# Mutating a minibinder against a Slackia kinase-domain protein

The binder covered a surface of β-strands and neighboring loops on its target, a protein kinase domain-containing protein from Slackia. All structures and binding effects described here came from computation, not experiment.

Target: MFSDDSSDSAPCALKVFSMREDSYTEWDMLVAHEDDLTVPSPYAVGLVEHGGVQRWAMLMEFVEGTSLSELMEDVRRRTGHGMFLEDALLIMAPIVRFAANCCHSRRVDVHRNIKPSNIVIDVNRATRLLDFGIASNARGGCC

Starting binder: MEKRFFVVDNSNPSSNTPAFAVVELSDDMDEEEVDEALEFALELLKKRGIEASNVVEVKSIEEAAEYIKKNKQ

Backbone model:
Amino acid sequence: MFSDDSSDSAPCALKVFSMREDSYTEWDMLVAHEDDLTVPSPYAVGLVEHGGVQRWAMLMEFVEGTSLSELMEDVRRRTGHGMFLEDALLIMAPIVRFAANCCHSRRVDVHRNIKPSNIVIDVNRATRLLDFGIASNARGGCC
Amino acid sequence: MEKRFFVVDNSNPSSNTPAFAVVELSDDMDEEEVDEALEFALELLKKRGIEASNVVEVKSIEEAAEYIKKNKQ
């Protein structure tokens, strides 16, 4: 009986950083919000050596889905007009909620990553936010 | 330069190890650095039970998802 012999677990994503970067800013953001389905689940992070070179690497959930950029193009291609406002509001509601939570915790970096190419509608039709590259307490740091 | 994405097919998938992993490399790497970083990624994946049987470069997360969907069958 093979009900649990499925050959698959969900795909994972591995981000390898350049030697000029570190991963801790992005990792800290994902961990701070690990209970929030909107962002990828963080699995592991570390400074790892190969061939005498050290690089940060971060292992996380691979979010399968369609980017909002691509969805918007598909809607325009199929219908000749932009996405209906109601659909856009439904897609963006989880992002707005996530950004509001970050404002309360004074995490400024979220608004810098909110763009259609970083938003994915996953296979379960949930809105996900990816690619947290920079967190900063820039001057005027606010929500 | 652009971010580089690679899909890695696992030769021995199981309920605890995925059949695929997606490698993302930073957008400031030249070709030599990409080659080094990819070797690094494959070694790290191997330590986590993902031994590459195939590695395919794709242009985006969407292409990675399409590749995975197509090759699960």

The 73-residue binder paired its second strand with the backbone of target C12, L14 and V16. Its first helix lay against target L14, V48 and R55, and its second against target F62. Each mutant was made from, and compared with, the best design so far, the incumbent.

## S26Q+A41F

Binder loop residue S26 hydrogen-bonded to target E21 and the S18 backbone, while A41, in the first helix, grazed target L14 and V16. It would seem that S26Q+A41F left predicted affinity far lower, and the starting design stayed.

No reliable binding pose emerged. Phenylalanine may have overcrowded the interface, or glutamine may have been too long for serine's hydrogen bonds, but neither could be blamed individually.

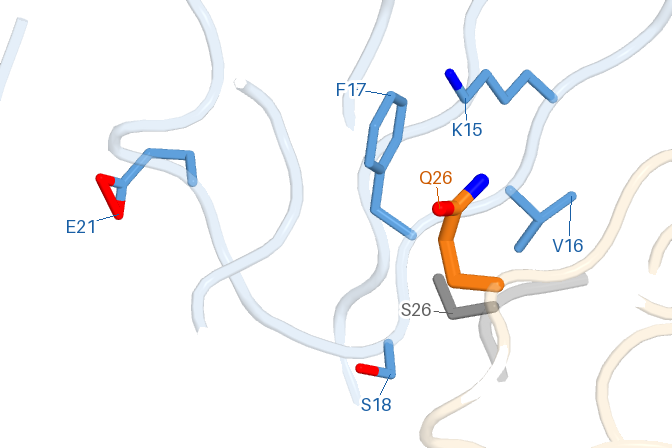
S26Q near target S18 and E21, with the old side chain gray, the new one orange and target residues blue. Only one of the repeated predictions is pictured each time, with dashes for its possible hydrogen bonds; the description keeps to bonds found in a majority of the models.

## I61V

Binder I61, in the second helix, rested against target F62. Taken alone, I61V was predicted to bind about as tightly as the incumbent and was not kept. Valine still reached the ring, so the missing methyl group probably mattered little.

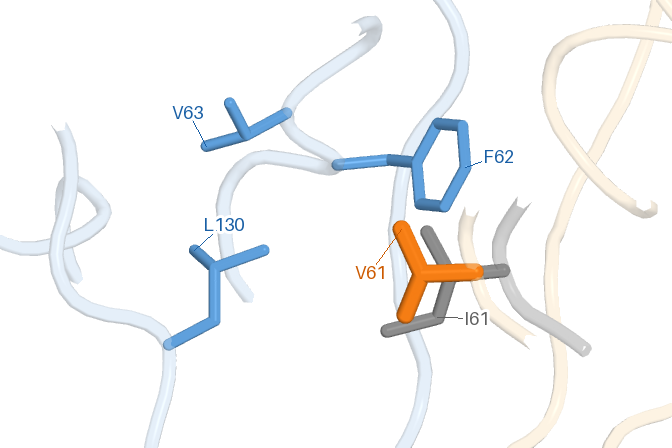
I61V beside target F62, V63 and L130.

## A65S

One turn along, binder A65 also touched target F62. A65S gave a computed gain in affinity and became the incumbent.

Serine traded that contact for one with target E64 and hydrogen-bonded to the target G65 backbone. The gain likely came from a small hydroxyl finding a backbone partner while adding almost no bulk.

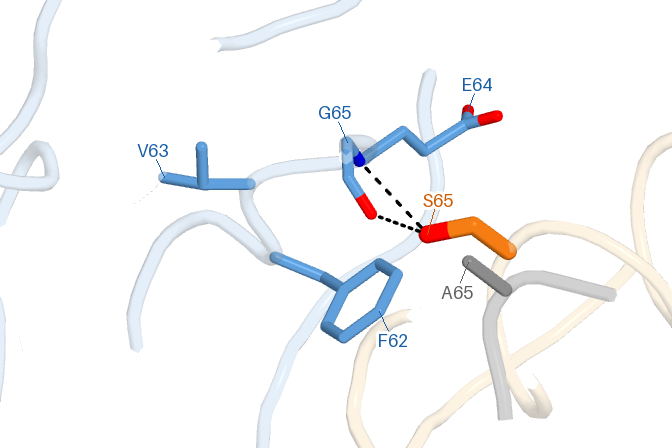
A65S beside target F62, V63, E64 and G65.

## A41G

Binder A41 made only glancing contact with target L14 and V16. According to the prediction, A41G held the target no better or worse, and it was dropped. Glycine skimmed the same residues, suggesting that the methyl contributed little, although binder S26 lost its bond to the target S18 backbone.

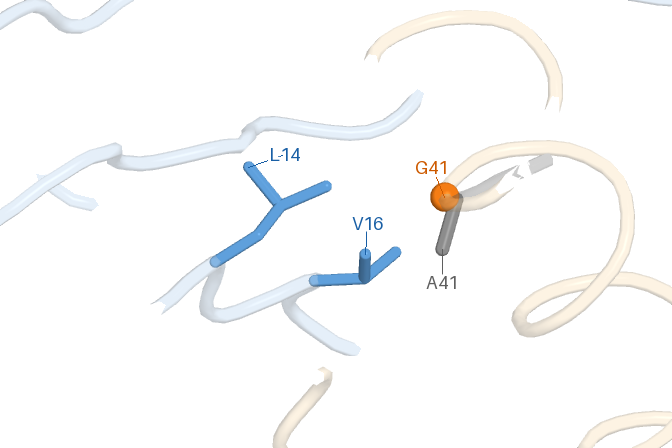
A41G opposite target L14 and V16.

## S15P+F40L

Binder loop residue S15 shared a backbone hydrogen bond with target S7, and F40, in the first helix, covered target V16, V48, E49, H50 and R55. The predicted binding change was essentially nil, so the incumbent stood.

Proline, which lacks an amide hydrogen, lost the bond and only brushed target S9. Leucine kept all those neighbors except E49, and binder S26 gained a backbone bond to target V16, possibly compensating.

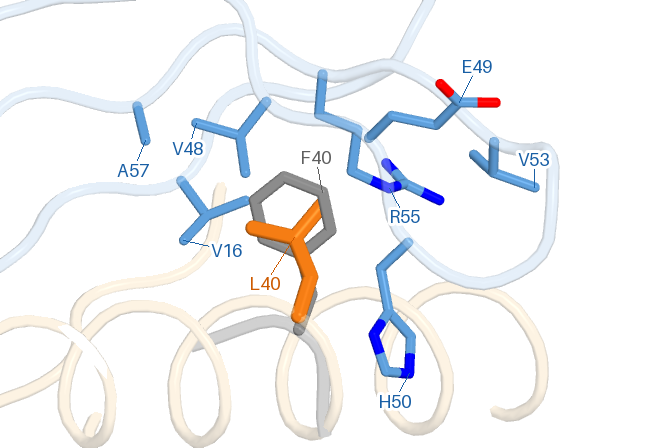
F40L among target V16, V48, E49, H50 and R55.

## E36N

Binder E36, in the first helix, formed a salt bridge with target R55. In the E36N mutant, modelled binding was preserved, and the incumbent stayed. Asparagine hydrogen-bonded to the same arginine, which binder A37 now touched too, so a neutral polar partner apparently sufficed.

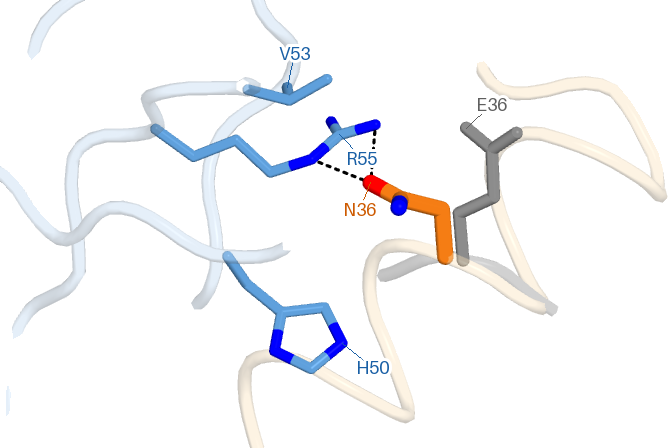
E36N near target H50, V53 and R55.

## N16D

Binder loop residue N16 scarcely reached target S9. N16D seemed to leave predicted affinity where it was and was not adopted. Aspartate remained just as peripheral, presumably giving its charge little to do.

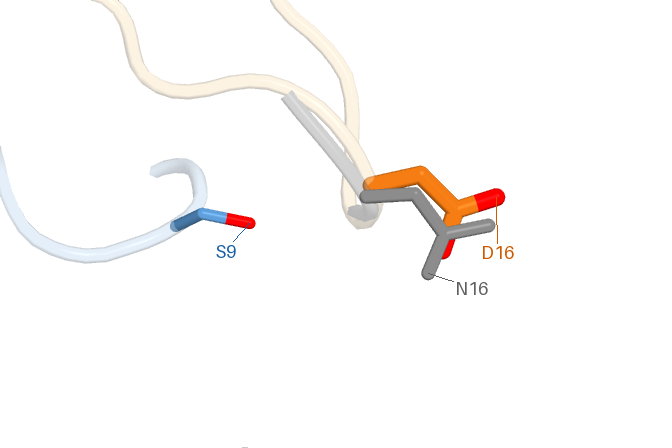
N16D next to target S9.

## F40L+E62A

Binder F40 covered the patch around target V48. Binder E62, in the second helix, hydrogen-bonded to target S67 and touched T66 and the like-charged E70. Together, the mutations were expected to bind about as tightly as the incumbent, which remained.

Leucine again lost target E49. Alanine removed the charge conflict and the S67 bond, while its backbone bonded to target G65. Binder S60 gained a hydrogen bond to target E70, but binder E33 lost its salt bridge to target R55, so the changes may have cancelled.

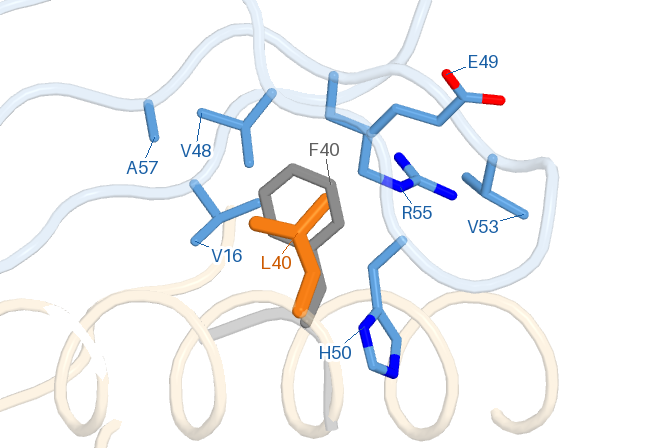
F40L facing target V16, V48, H50 and R55.

## A37D+S65R

Binder A37, in the first helix, lightly touched target V16 and R55, while S65 met target E64 and the G65 backbone. This mutant showed no real change in computed affinity and was set aside.

Aspartate formed a salt bridge with target R55. Arginine lay across target F62, E64, G65 and V120 and bonded to the V63 backbone instead. These contacts may merely have offset the loss of serine's bond and the cost of ordering a long side chain.

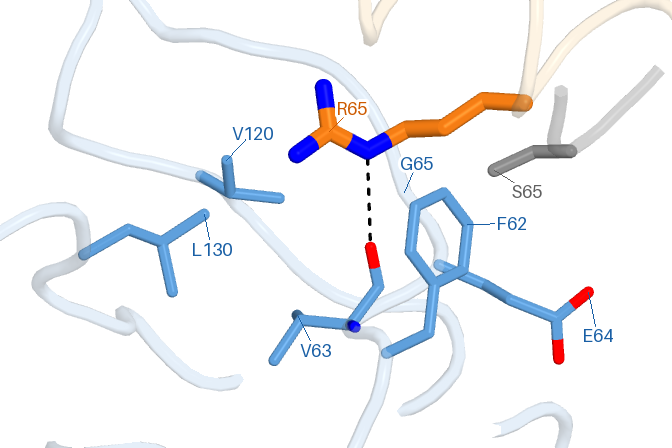
S65R among target F62, V63, E64, G65 and V120.

## E24Q+F40L

Binder E24, in the pairing strand, made backbone bonds to target L14 and V16, touched K15 and lay near the acidic D131. Binder F40 sat over target V48 and its neighbors. The prediction made this pair no better or worse at holding the target, and neither mutation was kept.

Glutamine retained the strand pairing but shed both the K15 contact and the D131 repulsion, plausibly an even trade. Leucine exchanged target V16 and E49 for V53.

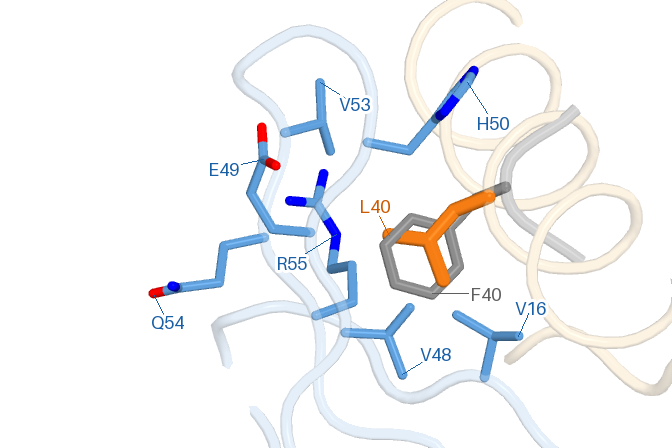
F40L near target V48, H50, V53 and R55.

## F40H

The ring of binder F40 contacted target V16, V48, E49, H50 and R55. Predicted binding for F40H came back about the same, so phenylalanine stayed.

Histidine gave up target V16 but reached V53 and bonded to its backbone. Losses elsewhere, including the salt bridge from binder K72 to target E64, may have balanced that.

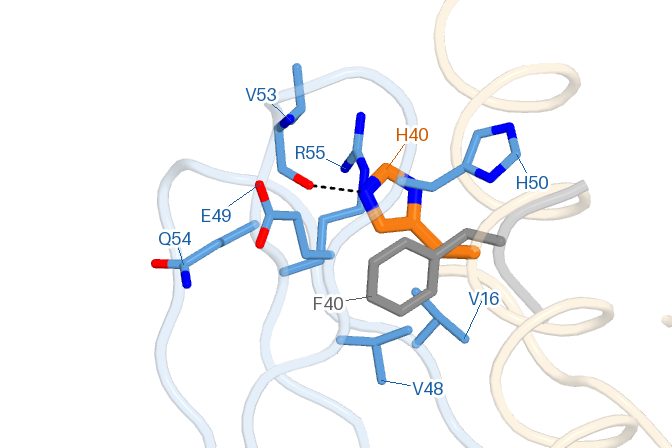
F40H among target V48, E49, H50, V53 and R55.

## I61H+E62D

Binder I61 leaned on target F62, while E62 bonded to target S67 and touched T66 and E70. In this mutant the modelled interaction was strengthened, and both mutations joined A65S in the incumbent.

Histidine kept target F62, reached L130 and hydrogen-bonded to the V63 backbone. Aspartate bonded to both the side chain and backbone of target S67 and still touched E70, without the close approach of like charges. Binder S65 lost contact with target E64. Added backbone bonds and reduced repulsion could explain the gain, but neither mutation was tested alone.

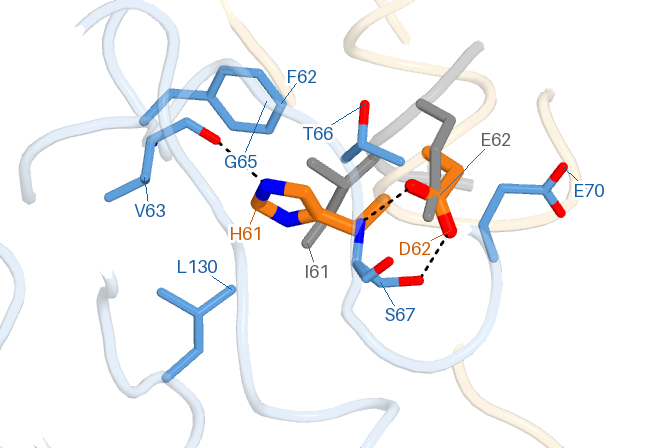
I61H+E62D beside target F62, V63, S67, E70 and L130.

## V22T+F40M

Binder strand residue V22 paired with target C12 and L14 and touched F62, while F40 occupied the target V48 patch. These mutations appeared to leave predicted affinity unchanged and were not carried forward.

Threonine, shaped much like valine, kept its contacts. Methionine retained target V48, H50 and R55, perhaps the essential part of that patch.

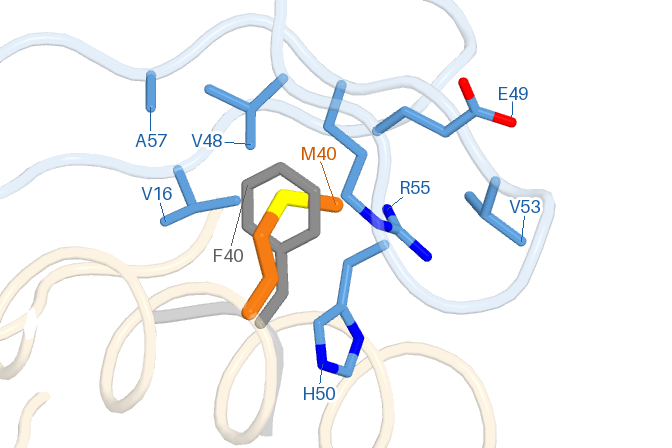
F40M against target V48, H50 and R55.

## L44I

Binder L44, in the first helix, nestled against target L14 and V48. On its own, L44I was predicted to roughly match the incumbent, which stayed. Isoleucine reached the same residues, suggesting that hydrophobic bulk mattered more than branching.

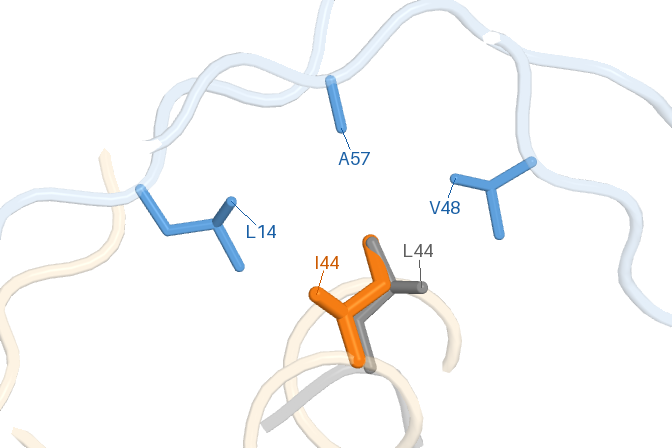
L44I near target L14, V48 and A57.

## S65K

Binder S65 hydrogen-bonded to the target G65 backbone. S65K produced a computed loss in affinity, so serine was retained.

Lysine also bonded to that backbone, pressed against G65 and added a salt bridge to target E70, so its own contacts did not explain the loss. One possible cost was that binder E66 now lay near the like-charged target E70.

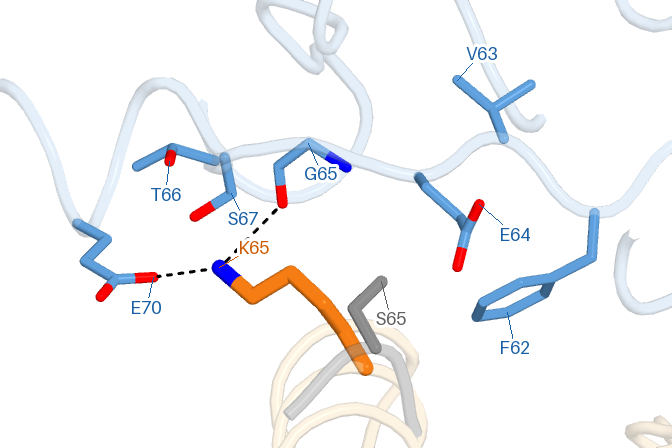
S65K beside target E64, G65 and E70.

## I68L

Binder I68, in the second helix, touched target P11 and F62. With I68L, modelled binding was maintained, and the incumbent stood. Leucine kept both contacts and added target E64, so either isomer apparently fit.

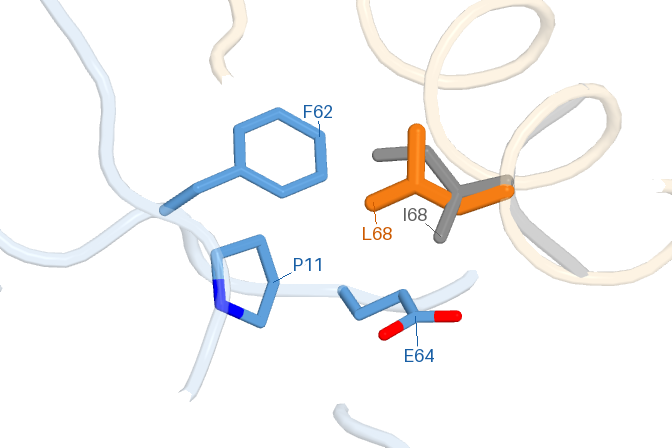
I68L near target P11, F62 and E64.

## The best design overall

The best design carried I61H+E62D+A65S. It was predicted to bind better than the start, with a confidently modelled interface.

Final binder: MEKRFFVVDNSNPSSNTPAFAVVELSDDMDEEEVDEALEFALELLKKRGIEASNVVEVKSHDEASEYIKKNKQ

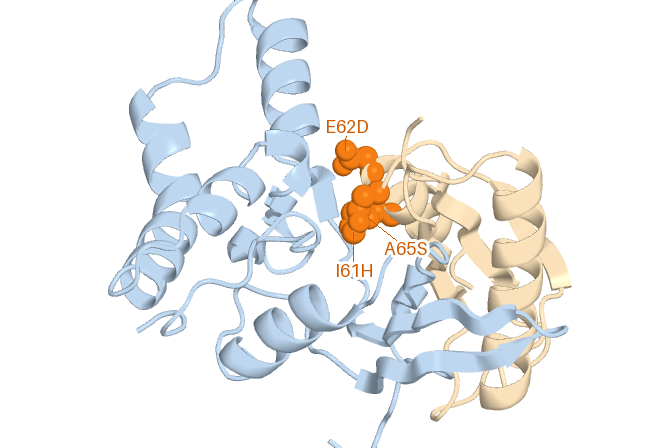
The final complex, with the target pale blue, the binder pale orange and the side chains changed by I61H+E62D+A65S as orange spheres.

## What this target wanted from a binder

The predictions favored compact polar side chains on the binder's second helix that hydrogen-bonded to the target backbone at V63, G65 and S67: serine at 65, and histidine at 61 together with aspartate at 62.

The rest of the interface relied on strand pairing through binder positions 22 and 24, with hydrophobic side chains at 44 and 68 covering target L14 and F62. Binder position 40 accepted histidine and, alongside other mutations, leucine or methionine. Position 36 could meet target R55 with either an acid or an amide.

The predictions argued against lysine at binder position 65 and against combining S26Q with A41F. Extra contacts were a poor guide by themselves, since neither mutant with a long basic residue at 65 improved predicted binding.